Client: My target is the bacterial ribonuclease VapC. Which part does my 63-residue minibinder cover?

Target: MIAVDTNILVHAHRRDSEFHARAVPKVKALAEGRAAWAIPWPCVHEFFSVATHPRVYAPPSSTADAIGQIDAWLGSPSLVLLGEAESHWQVLRKSLEAGKVTGPLVHDARIAALCAAHGVRELWSMDRDFSRFPELTVRNPLRD

Starting binder: MIKDLFEALMRGDEDWDEAFEELAEFVTEDFPSLGEGISPDMSREEAFRAFAKALLRLGLISR

Predicted structure:
């Protein structure tokens, strides 16, 4: 199972982003494929904030446009949203200890723990350093 | 626009302090998960690396 990070989603959504043309077919292939693919819930929130931000895009995506995009991804029968279940602390604790995590790095540990809890071993991202979480392979699908 | 602020930071001219303050506010207030290593005491080189990393992760710039 492959999870998709915020930056890939932003490029797939914004026609005026540099890597839009490369991101669209990559995300479309996941969404139309039979294999399960995932979006971590924190990345849904981050996508919404970036896409609708008036200082990032002119014009920014409207609330309706960003909701419509999320709804379109949710239309994929193979999509799994990665959320924290009641037992999430047991997984997150392991990630915090193994990565020797302090400070804002806890947010990276959150993504790694969400992936681990759901059996996700690969994250598509443009340049995220997850070397502290070696069970998760980070790959940039837009370079190829 | 955030990209314009990042360009001002790269130039390192007299607009640097204002660009730094606005970029730091954008990252730390709107995207706190990306606020690692951002402080008012940063060197210009440290600030460039921190903001480049943050903006790359949000999909706002390429290398």
């Amino acid at each position: 199972m492959i999870a998709v990070d915020t930056n890939i989603l932003v490029h797939a959504h914004r026609r005026d982003s540099e890597f839009h043309a490369r991101a669209v077919p990559k995300v479309k292939a996941l969404a139309e494929g039979r294999a399960a693919w995932a979006i971590p819930w924190p990345c849904v929130h981050e996508f919404f904030s970036v896409a609708t931000h008036p200082r990032v895009y002119a014009p920014p995506s409207s609330t309706a446009d960003a909701i419509g995009q999320i709804d379109a991804w949710l239309g994929s029968p193979s999509l799994v949203l990665l959320g924290e279940a009641e037992s999430h602390w047991q997984v997150l604790r392991k990630s915090l200890e193994a990565g020797k995590v302090t400070g804002p790095l806890v947010h990276d540990a959150r993504i790694a723990a969400l992936c681990a809890a759901h059996g996700v071993r690969e994250l598509w991202s443009m340049d995220r350093d997850f070397s502290r979480f070696p069970e998760l392979t980070v790959r940039n699908p837009l370079r190829d | 626009m955030i990209k314009d602020l990042f360009e001002a930071l790269m130039r390192g001219d007299e607009d640097w302090d204002e660009a730094f303050e606005e970029l730091a506010e954008f990252v730390t207030e709107d995207f706190p998960s990306l606020g690692e290593g951002i402080s008012p005491d940063m060197s210009r080189e440290e600030a460039f690396r921190a903001f480049a990393k943050a903006l790359l992760r949000l999909g706002l710039i390429s290398r």

Consultant: The site spans the target's acidic E46, D108 and D127, a nonpolar patch around V50 and V56, and a loop bearing H53 and R55. All structures and outcomes here are predicted, not measured.

Client: What does F26->L do in the binder's second helix?

Consultant: The prediction is level with the reference, meaning the best design so far. F26 rests against target H53 and V56, while leucine meets R55. Binder I2 picks up target V56, perhaps compensating. The mutation is not kept.

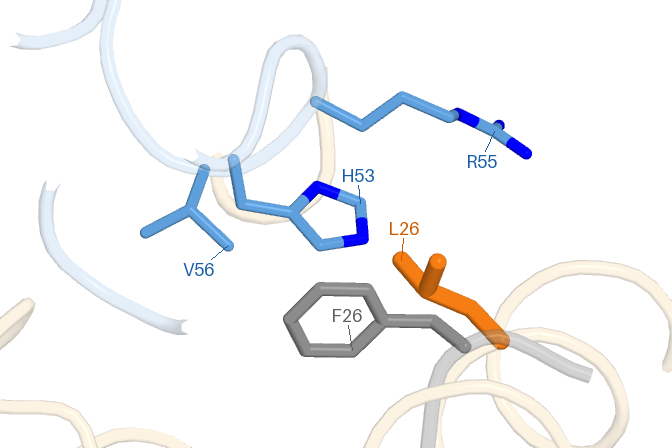
F26->L near target H53, R55 and V56, with the old side chain gray, the new one orange and target residues blue. Here and below, any dashes link polar atoms that lie close in one sampled model; only those that persist from model to model count as bonds in the text.

Client: And R57->E, in the third helix?

Consultant: The modelled interface deteriorates. Arginine forms a salt bridge with target D108 and a backbone hydrogen bond to N7. The mutant has no reliable placement, plausibly because glutamate repels the nearby acids.

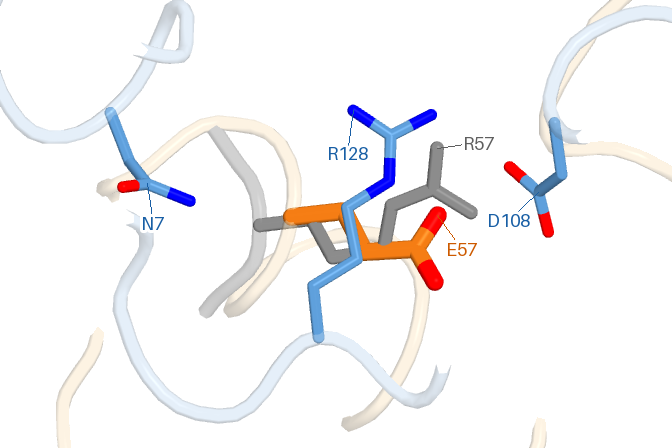
R57->E beside target N7, D108 and R128.

Client: How about S33->E + E36->A, in the loop after the second helix?

Consultant: It ties in silico, so the reference stays. Position 33 keeps touching target H107, and 36 keeps P104. Glutamate sits near the like-charged target E46, possibly offset by its new backbone hydrogen bond to H107 and a salt bridge from binder K53 to target D127.

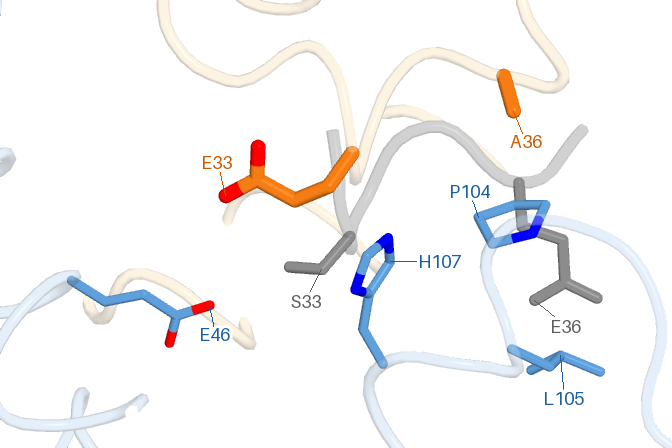
S33->E + E36->A with target E46, P104 and H107.

Client: G59->A + L60->V, in the tail?

Consultant: This mutant comes out behind in the prediction. G59 only grazes the target, and L60 leans on target V56. With no dependable pose for the mutant, neither change can be singled out.

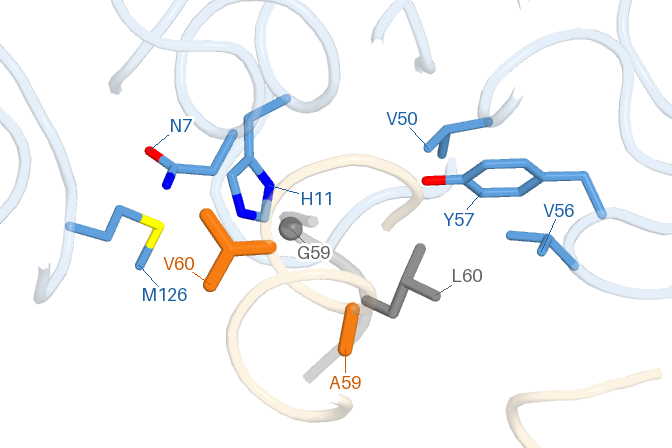
G59->A + L60->V overlaid on the reference pose, near target N7, H11 and V56.

Client: What about M1->I + F26->Y?

Consultant: It underperforms in silico. The terminal methionine lies along target residues R55 to A58, with F26 against the same loop. Branching or an added hydroxyl might fit poorly there, but the mutant's placement is uncertain.

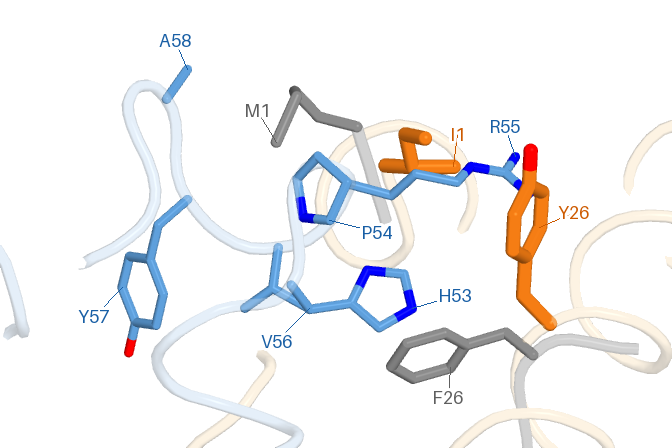
M1->I + F26->Y overlaid on the reference pose, along target H53 to A58.

Client: And E22->Y + G59->T?

Consultant: The modelled interface deteriorates, leaving no trustworthy pose. Tyrosine cannot replace the second helix's salt bridge to target R55, and threonine may crowd the space around glycine. Either could matter.

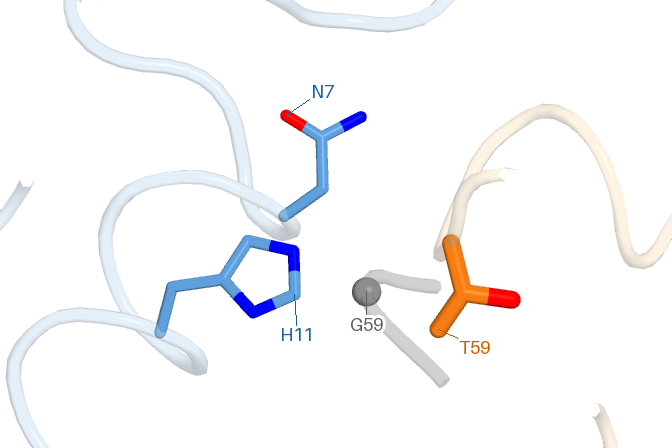
G59->T near target N7 and H11.

Client: What happens with L34->Q + L56->V?

Consultant: It comes out far ahead in the prediction and becomes the reference. Loop residue L34 hardly reaches target E46, whereas glutamine hydrogen-bonds to it, a suitable pairing for a carboxylate. In the third helix, position 56 trades target D127 for the nonpolar M126. Binder R57 also gains a salt bridge to target D127, and binder K53 touches target D129. Both mutations look better matched, but their shares are unknown.

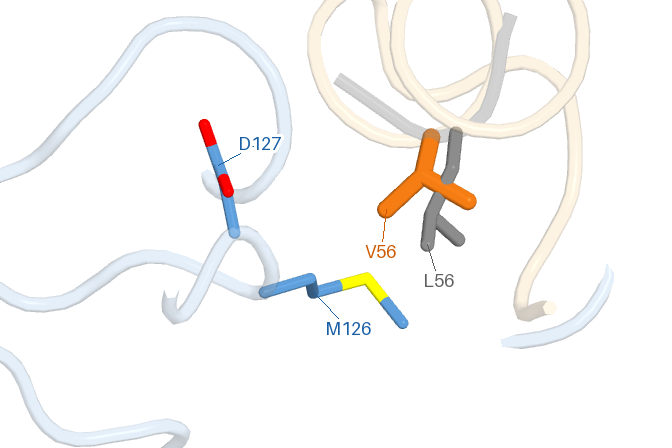
L56->V beside target M126 and D127.

Client: How does S33->P + E36->A fare?

Consultant: It underperforms the new reference in silico. Proline still touches target H107 but loses the hydrogen bond serine now makes to target E46, while position 36 moves from target L105 to P104. Since E36->A appeared in an earlier tie, proline is the likelier cause.

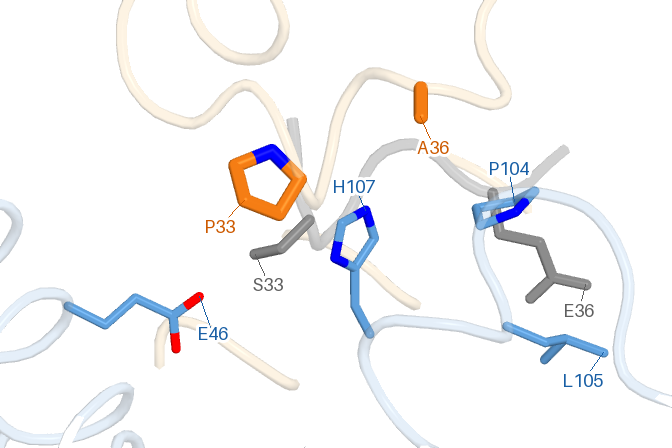
S33->P + E36->A with target E46, P104, L105 and H107.

Client: E22->H + R57->T?

Consultant: The modelled interface deteriorates sharply. Histidine loses the salt bridge to target R55. Threonine retains the backbone bond to target N7 but gives up the bridges to D108 and D127. Lost charge pairing probably explains the drop.

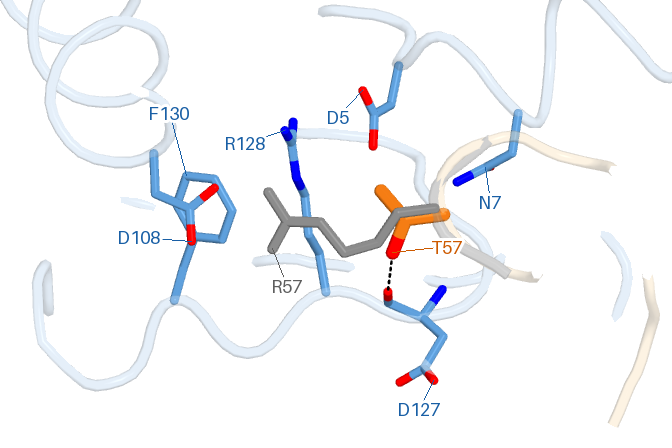
R57->T among target N7, D108 and D127.

Client: And M1->F + S33->Q?

Consultant: This one falls far behind in the prediction and cannot be placed reliably. M1 fits against target R55, Y57 and A58, and S33 bonds to target E46. Both replacements are bulkier, so crowding is possible.

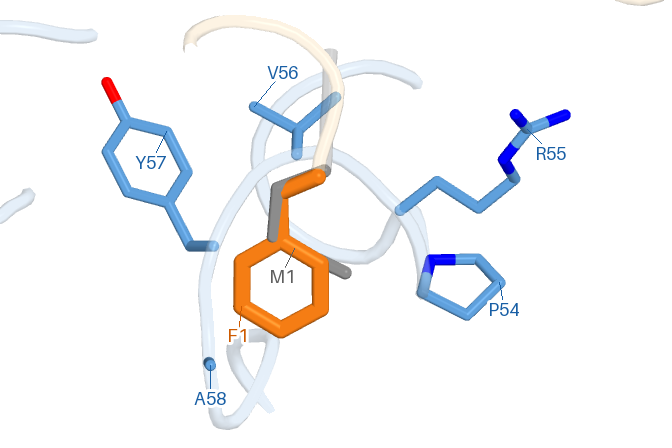
M1->F along target P54 to A58.

Client: What about E25->K + F48->K, in the second and third helices?

Consultant: The mutant outperforms in silico, and both lysines carry forward. Neither position touches the target consistently, before or after, so contacts don't explain the gain. Added positive charge may suit the acidic site.

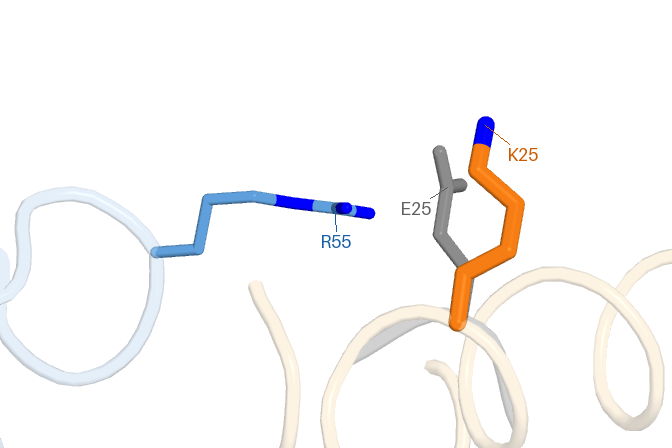
E25->K with target R55.

Client: F31->Y, just after the second helix?

Consultant: The prediction is essentially unchanged, and phenylalanine stays. Both rings nestle against target E46, S49, V50 and H53. Tyrosine adds hydrogen bonds to S49 and V50, which may only repay the cost of taking its hydroxyl out of water.

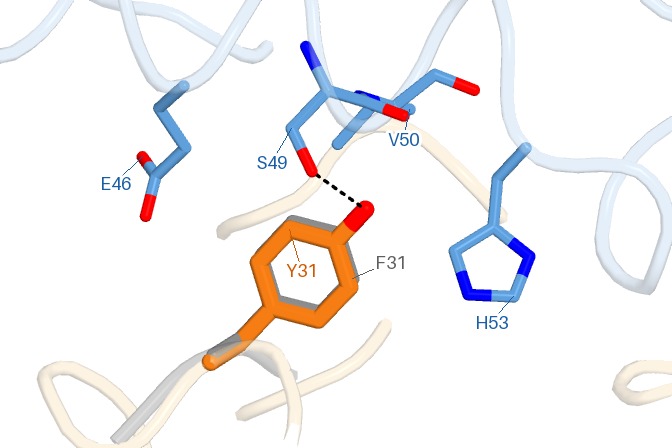
F31->Y against target E46, S49, V50 and H53.

Client: And F26->D?

Consultant: It underperforms badly in silico, with no credible pose. A short, charged side chain replaces the ring lying on target H53 and V56. Given that leucine was tolerated, nonpolar bulk seems to matter here.

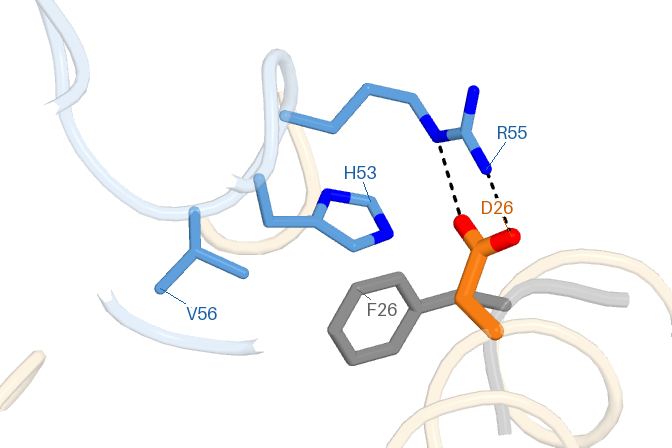
F26->D near target H53, R55 and V56.

Client: What does S33->T + G59->N do?

Consultant: It comes out behind in the prediction. Threonine still bonds to target E46 but exchanges H107 for I111 and R128, while asparagine reaches target S17 and E18. The binder shifts, and its F31 leaves target E46, S49 and H53, which may outweigh the new contacts.

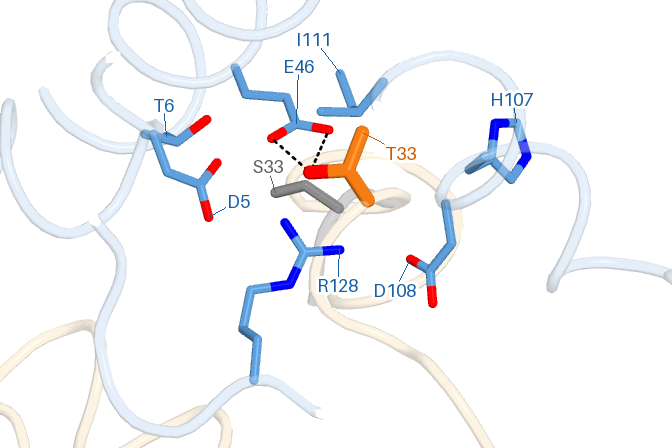
S33->T near target E46, H107, I111 and R128, with the old binder overlaid on the new pose.

Client: L60->I?

Consultant: The modelled interface improves, making this the reference. Both isomers touch target V56, and binder S62 now also rests against target E18. Isoleucine's shape may seat the tail better.

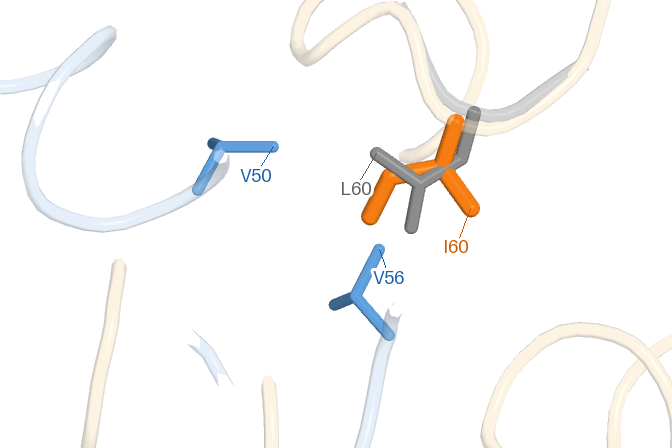
L60->I beside target V50 and V56.

Client: How about F31->Q + I60->M?

Consultant: The prediction puts it far behind. Glutamine swaps the ring's broad contact for a hydrogen bond to target S49. Methionine keeps target V56, though binder S62 no longer rests against target E18. Losing the ring is a plausible cause, but it isn't isolated.

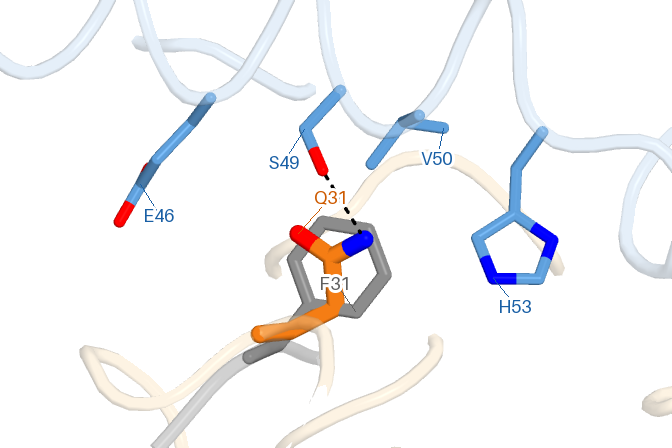
F31->Q with target E46, S49, V50 and H53.

Client: F26->P + R57->H?

Consultant: The modelled interface deteriorates severely. Proline abandons target H53 and V56 and may distort its helix, where binder E22 loses its bridge to target R55. Histidine hydrogen-bonds to target E46 but lacks arginine's salt bridge to D108.

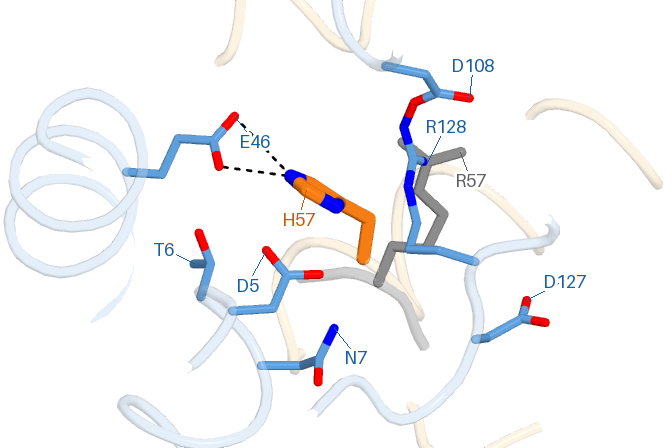
R57->H among target N7, E46, D108 and D127.

Client: And the binder's V56->W + I60->V?

Consultant: It underperforms in silico. Tryptophan keeps target M126, bonds to its backbone and reaches target F19, while the smaller valine at 60 still meets target V56. The contacts leave this decline unexplained.

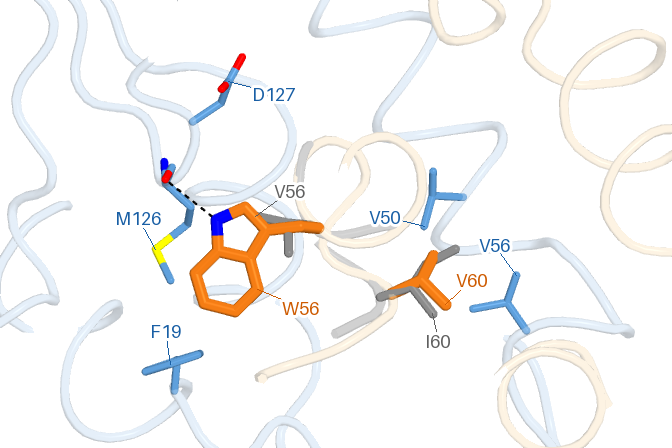
Binder V56->W + I60->V with target F19, V56 and M126.

Client: Which design is best overall?

Consultant: The one carrying L34->Q + L56->V + E25->K + F48->K + L60->I. It comes out far ahead of the start in the prediction, with a confidently modelled interface.

Its sequence: MIKDLFEALMRGDEDWDEAFEELAKFVTEDFPSQGEGISPDMSREEAKRAFAKALVRLGIISR

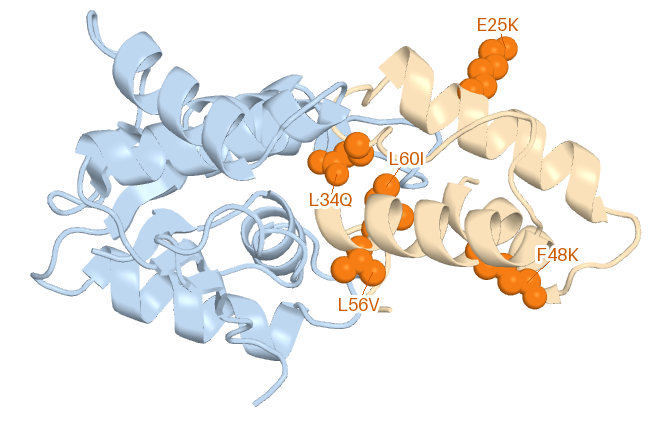
The whole final complex, with the target pale blue, the binder pale orange and side chains that differ from the start as orange spheres.

Client: So what does this target want from a binder?

Consultant: The predictions favor arginine at binder position 57, facing target D108 and D127, and hydrogen-bond donors at 33 and 34, serine and glutamine, facing target E46. They also favor nonpolar cover around target V50, H53 and V56: phenylalanine or leucine at binder position 26, an aromatic ring at 31 and isoleucine at 60. Judging from paired mutations only, they support keeping binder M1 and E22 beside target R55, valine at 56 against target M126, and lysines at 25 and 48.

They argue against acidic side chains at binder positions 26 and 57. Less certainly, they disfavor proline at 26 or 33 and replacing the glycine at 59. Extra hydrogen bonds or bulk alone do not ensure better predicted binding.